Student: The target is a DUF2087 domain-containing protein from Rhodobacterales: MGTQLYLYKPETITRALQNLRAQIIRDGEPGLEHVEALLQLRGDNLGPVPRKAKYHFRRGKLRVAIFAALRSGPCTGPEVVMRVCEAHGLAYEAMYRSVYAQLGQMKKSGYVRHEGRVWLAP

The starting nanobody, numbered sequentially, is: EVQLQASGGGLVQAGGSLRLSCAASGSDFDVPRWAWYRQSPGKERELVAKSYSVITTYADSVKGRFTISNDAAKNTVDLQMNSLKPEDTAVYYCNADTYIPEGDDYYFEEVWGQGTQVTVSS

Folding the sequences together gives this model.
Amino acid sequence: MGTQLYLYKPETITRALQNLRAQIIRDGEPGLEHVEALLQLRGDNLGPVPRKAKYHFRRGKLRVAIFAALRSGPCTGPEVVMRVCEAHGLAYEAMYRSVYAQLGQMKKSGYVRHEGRVWLAP
Amino acid sequence: EVQLQASGGGLVQAGGSLRLSCAASGSDFDVPRWAWYRQSPGKERELVAKSYSVITTYADSVKGRFTISNDAAKNTVDLQMNSLKPEDTAVYYCNADTYIPEGDDYYFEEVWGQGTQVTVSS
Repeated sequence: MGTQLYLYKPETITRALQNLRAQIIRDGEPGLEHVEALLQLRGDNLGPVPRKAKYHFRRGKLRVAIFAALRSGPCTGPEVVMRVCEAHGLAYEAMYRSVYAQLGQMKKSGYVRHEGRVWLAP
Repeated sequence: EVQLQASGGGLVQAGGSLRLSCAASGSDFDVPRWAWYRQSPGKERELVAKSYSVITTYADSVKGRFTISNDAAKNTVDLQMNSLKPEDTAVYYCNADTYIPEGDDYYFEEVWGQGTQVTVSS
């Protein structure tokens, strides 16, 4: 006897594809274009970008991106996140906690200051 | 700890306008994300608008009528509500994800305001 086929409701399939897309983005796996194409063919929204997107910044690259964001002067935290995300094609909602965590580490190491609502290079 | 204080609600005629304000107070903190939610009787709380730096998103039911804006210097977020309809009647809640430095470390804390009633009469 072979494996029986289970027929899922359309919304279950949509959620599964959206979750797979989110996992591919988080993990940097191949197949993003194919999953997005399937969602589009079905008339589905692509879904949210994962809350904790996995981005494979090589060692020191996020720090370099933050310094680049601060080059033009003091920035609020959201401005730093926005500039990093724009420069690297990243979603703000997926990245802001990671950028703030890196800012915190850079502050601890003396590479940046946090004064009032702004971040500064020394 | 960060606290949110919302204001600006009230009773208004259909077609009218209201501006909601929410101020964050506390020691040293940043707000990387602001949001407004609302809850009508018998319904689940729904997202109205989100603000990240200059990026904004809106629920479809309020696009073109509501504008979210933030002031990083004052740590405030506003919701300008124009062309109000009876269906906009709800308790409105401001919401913030906050970054809080603590010694050599930090943490994130999501905080909520107490809600403010908006009532739109026909």

Tutor: Every structure here, and every gain, loss or unchanged result, is estimated by computation rather than measured.

Student: The first trial is D30F+D97Y. Binder Asp30 in CDR1 hydrogen-bonds to target Tyr100, His114 and Trp119. Binder Asp97 in CDR3 hydrogen-bonds to target Tyr96 and forms a salt bridge with Arg97. What happens?

Tutor: The design ranks far lower and cannot be placed reliably on the target. Bulky rings probably disrupt these polar contacts, but neither mutation can be blamed individually.

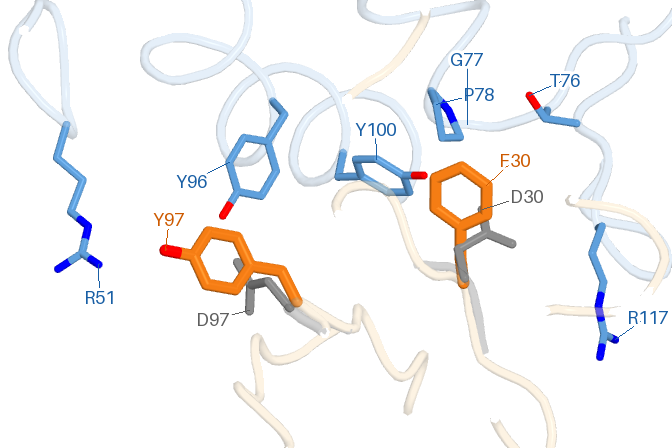
D30F+D97Y is overlaid on the earlier pose near target Tyr96 and Tyr100, with old side chains gray, new ones orange and target residues blue. The close-ups each come from a single predicted structure, whose polar contacts are dashed; only those that persist from model to model count as bonds in the text.

Student: What about D97H alone, replacing the partner of target Tyr96 and Arg97?

Tutor: It is computed to be unfavorable. The binding position is uncertain, but a ring may fit poorly where the compact aspartate sits.

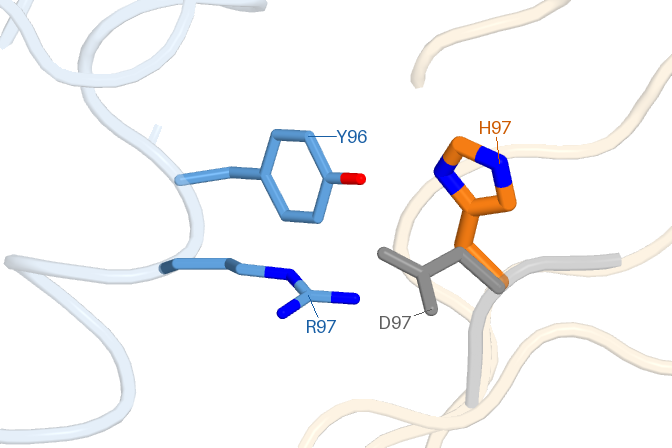
D97H is overlaid on the earlier pose beside target Tyr96 and Arg97.

Student: S53D+D97G changes that same aspartate, plus CDR2's Ser53, which touches target Pro78.

Tutor: That pair ranks far lower, with no dependable pose. Glycine removes the side chain facing target Tyr96, though the new charge at binder position 53 could also hurt.

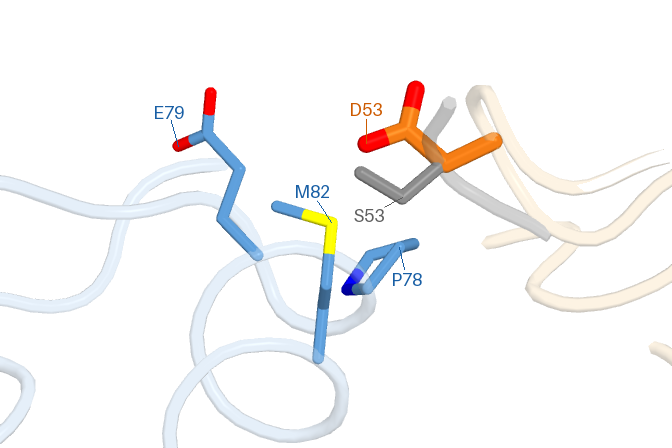
S53D is shown near target Pro78, Glu79 and Met82.

Student: CDR3's Phe108 rests against target Arg97 and Tyr100. How does F108V fare?

Tutor: It is computed to be strongly unfavorable. No clear binding arrangement emerges; valine is hydrophobic but probably too short to cover the same surface.

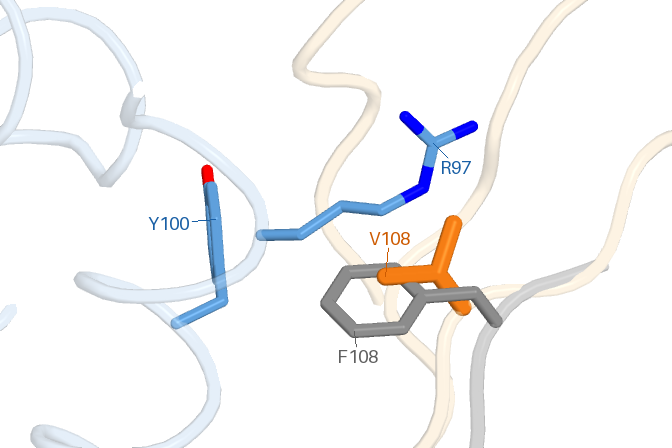
F108V is shown with target Arg97 and Tyr100.

Student: Y52V+F108E replaces that ring along with CDR2's Tyr52, which lies against target Tyr92 and Glu93 and hydrogen-bonds to the latter.

Tutor: This ranks lower, and its placement is unreliable. Lost aromatic surface is a plausible cause, though the two effects cannot be separated.

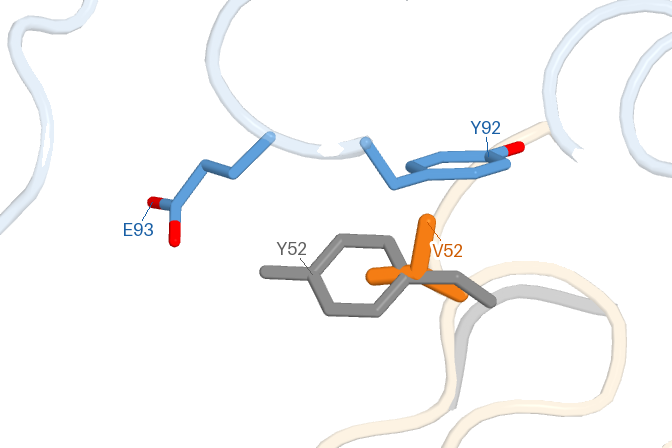
Y52V is overlaid on the earlier pose near target Tyr92 and Glu93.

Student: And Y52L alone, at that contact with target Tyr92 and Glu93?

Tutor: It ranks higher and becomes the baseline. Leucine loses the hydrogen bond but keeps both neighbors and reaches target Tyr96, as does binder Arg33. Binder Ser53 shifts from target Pro78 to Tyr92, and binder Ile55 meets target Leu46. An aliphatic side chain may settle more easily against these tyrosines.

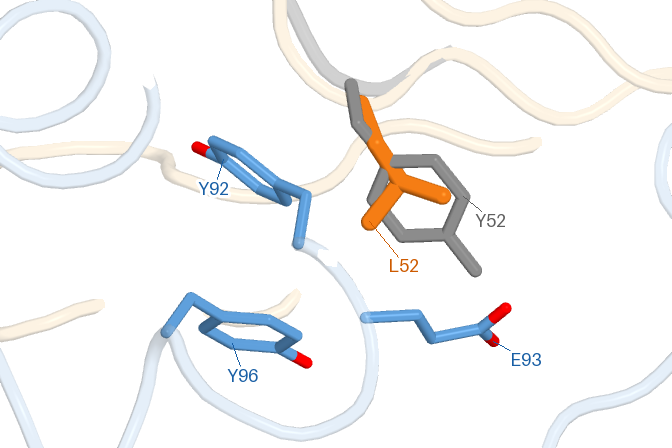
Y52L is shown near target Tyr92, Glu93 and Tyr96, with the old binder overlaid on the new pose.

Student: With Leu52 carried forward, what does F108Q do to the contact with target Arg97 and Tyr100?

Tutor: The design ranks lower. Glutamine finds no lasting partner, and binder Tyr106 moves from target Ala101 to His114 and Trp119. A flexible polar chain seems a poor substitute for a flat ring.

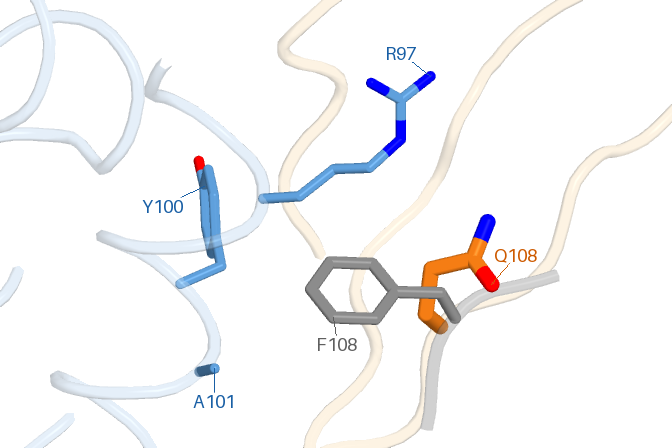
F108Q appears beside target Arg97, Tyr100 and Ala101.

Student: D97Q puts an amide in place of the aspartate that bonds to target Tyr96 and Arg97.

Tutor: That mutation is computed to be unfavorable. Glutamine still touches Tyr96, but the hydrogen bond and salt bridge disappear, as does binder Arg33's contact with that ring. Its extra length may spoil the local fit.

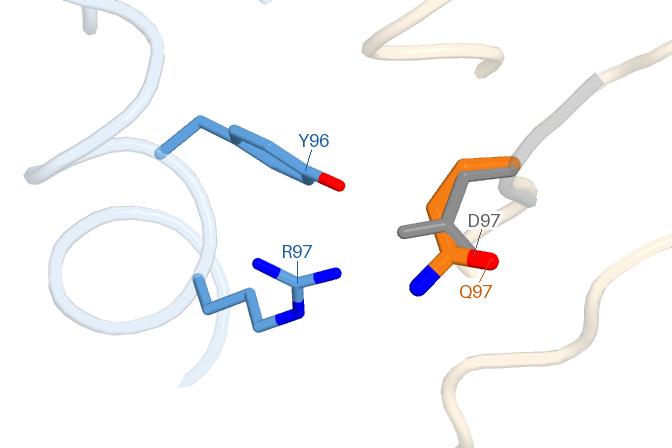
D97Q is shown near target Tyr96 and Arg97, with the old binder overlaid on the new pose.

Student: CDR3's Pro101 only grazes target Lys107 and His114. What comes of P101I?

Tutor: It ranks higher, so Ile101 joins the baseline. It nestles against target Lys107, His114 and Trp119, while binder Tyr99 gains hydrogen bonds to the target backbone at Tyr100 and Gly104. The benefit could come from added packing or from freeing the loop of proline's constraint.

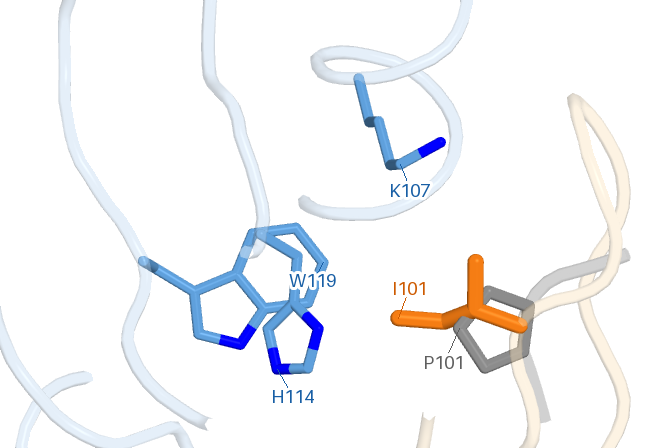
P101I is shown with target Lys107, His114 and Trp119.

Student: Next is Y106H, where CDR3's tyrosine covers target Ala101 and Gly104.

Tutor: The ranking is essentially unchanged, and the baseline keeps tyrosine. Histidine covers the same residues and hydrogen-bonds to target Gln105. Either ring apparently suits this patch of small residues.

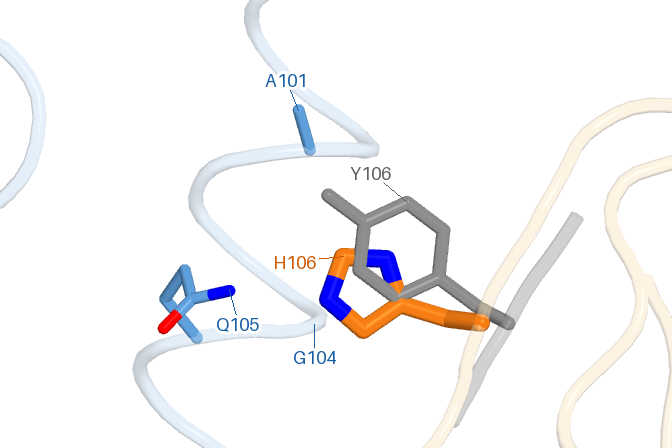
Y106H appears beside target Ala101, Gly104 and Gln105.

Student: What about L52M+Y99F? Binder Leu52 touches target Tyr92, Glu93 and Tyr96. CDR3's Tyr99 makes those backbone hydrogen bonds and leans on target Tyr100 and Trp119.

Tutor: Together they are computed to be favorable, and both enter the baseline. Methionine retains target Tyr92 and Glu93; phenylalanine keeps the aromatic contacts without the hydrogen bonds. Burying a hydroxyl may cost more than it returns, but the contacts don't explain the gain, and neither mutation earns separate credit.

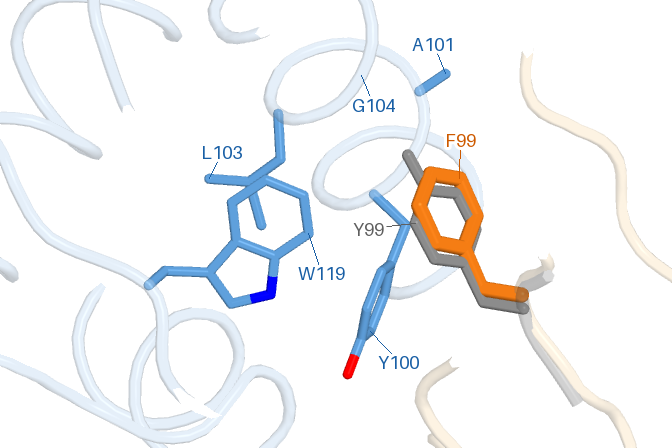
Y99F is shown near target Tyr100, Gly104 and Trp119.

Student: D97N removes the charge from the residue bonded to target Tyr96 and Arg97. How does it compare?

Tutor: It ranks about level, and Asp97 stays. Asparagine only brushes those residues, while binder Arg33 trades target Tyr96 for a salt bridge with Glu93. On this baseline, at least, compact shape may matter more than charge.

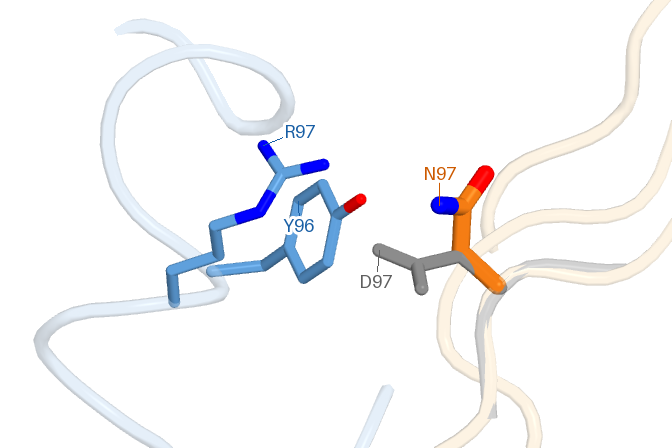
D97N appears with target Tyr96 and Arg97.

Student: CDR1's Pro32 sits against target Tyr96 and Tyr100, and its backbone hydrogen-bonds to Tyr92. What does P32L do?

Tutor: It ranks far lower. Leucine keeps all those contacts, so they offer no explanation. Proline's rigidity or small size may be what this loop needs.

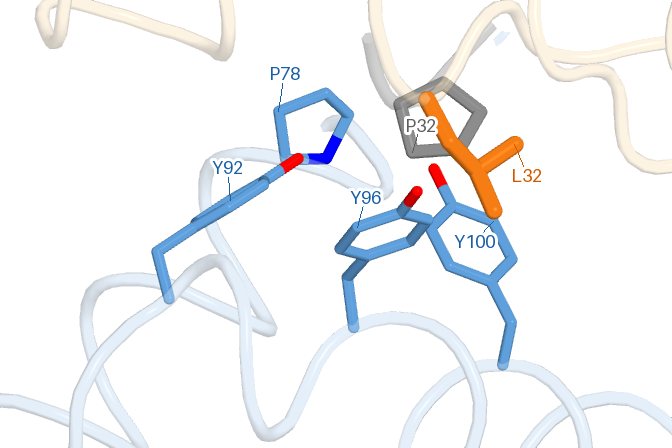
P32L is shown among target Pro78, Tyr92, Tyr96 and Tyr100.

Student: Binder Tyr106 now covers target Ala101 and Gly104 and hydrogen-bonds to Gln105 and the Ala101 backbone. What about Y106W?

Tutor: The computed effect is neutral, leaving the baseline as it is. Tryptophan keeps the packing without the hydrogen bonds, suggesting that ring coverage matters most here.

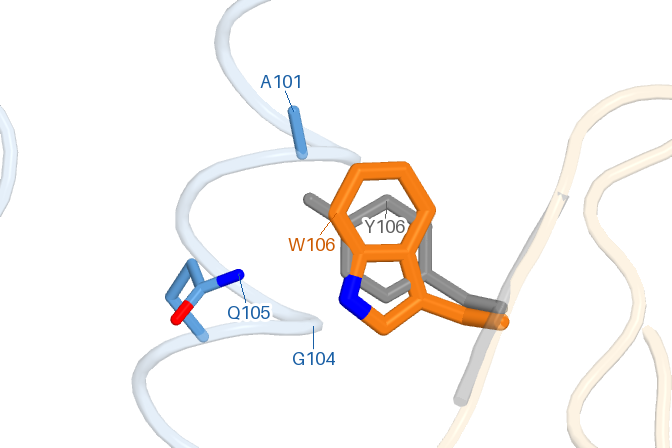
Y106W appears near target Ala101, Gly104 and Gln105.

Student: I101K changes the isoleucine lying against target Lys107, His114 and Trp119.

Tutor: It ranks about the same and is not kept. Lysine only skims target His114, and binder Asp30 loses its bonds to His114 and Trp119. New contacts may compensate, including a salt bridge from binder Asp105 to target Lys108. The earlier gain here may also owe much to removing proline.

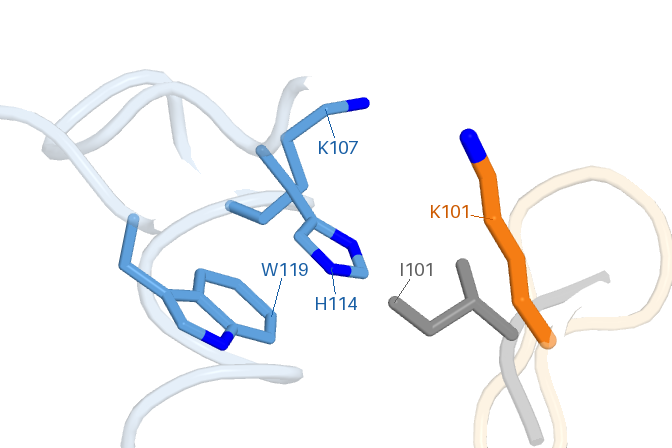
I101K is shown with target Lys107, His114 and Trp119.

Student: How does D104S+F108G fare? CDR3's Asp104 touches target Lys108, and binder Phe108 rests on target Arg97 and Tyr100.

Tutor: The pair is computed to be strongly unfavorable. Serine hardly reaches the lysine, and glycine holds no stable contact. Binder Phe99 shifts from target Trp119 toward Tyr96 and Arg97, perhaps filling the space the ring leaves, and binder Asp30 loses its bond to target Tyr100.

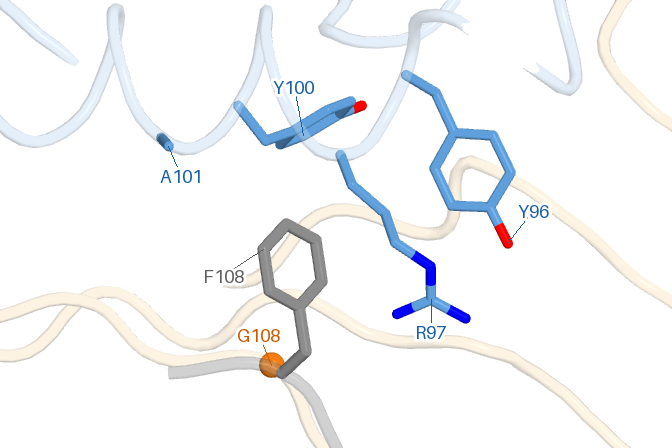
F108G appears near target Tyr96, Arg97, Tyr100 and Ala101.

Student: And D104S by itself, at that contact with target Lys108?

Tutor: The ranking holds steady, so the baseline stands. Serine again makes only glancing contact, which suggests this interaction is dispensable and points to F108G as the cause of the pair's drop.

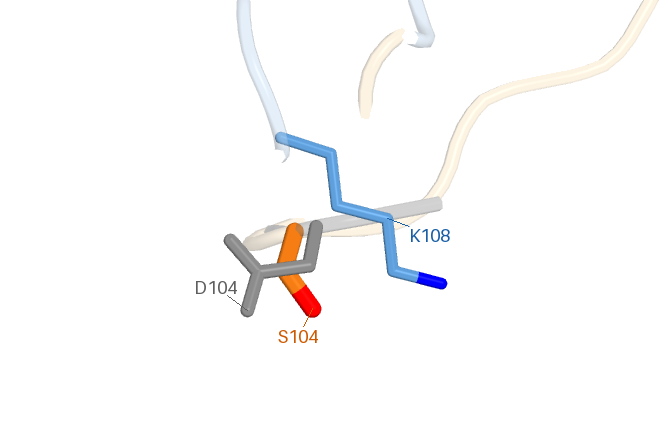
D104S is shown beside target Lys108.

Student: Which design is best overall?

Tutor: The one carrying Y52M+Y99F+P101I, which ranks far higher than the start and has a confidently predicted interface: EVQLQASGGGLVQAGGSLRLSCAASGSDFDVPRWAWYRQSPGKERELVAKSMSVITTYADSVKGRFTISNDAAKNTVDLQMNSLKPEDTAVYYCNADTFIIEGDDYYFEEVWGQGTQVTVSS

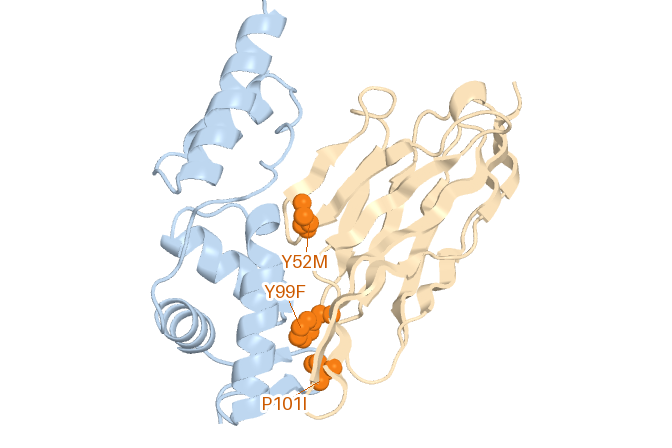
The final complex shows the target in pale blue and the binder in pale orange, with the Y52M+Y99F+P101I side chains as orange spheres.

Student: What does this target want from a binder?

Tutor: The predictions favor close packing around its helical Tyr92, Tyr96 and Tyr100. On the binder, that means keeping Pro32 and the ring of Phe108, with a compact aspartate or asparagine at 97. Binder Asp30 supplies hydrogen bonds to target Tyr100, His114 and Trp119, although it is never changed alone.

They also favor leucine at binder position 52, or better still methionine there together with Phe99, and isoleucine or lysine in place of Pro101. Binder position 106 accepts tyrosine, histidine or tryptophan, and 104 tolerates serine. The mutations to avoid, by these predictions, are leucine at 32, longer or ring-bearing side chains at 97, and small or polar ones at 108.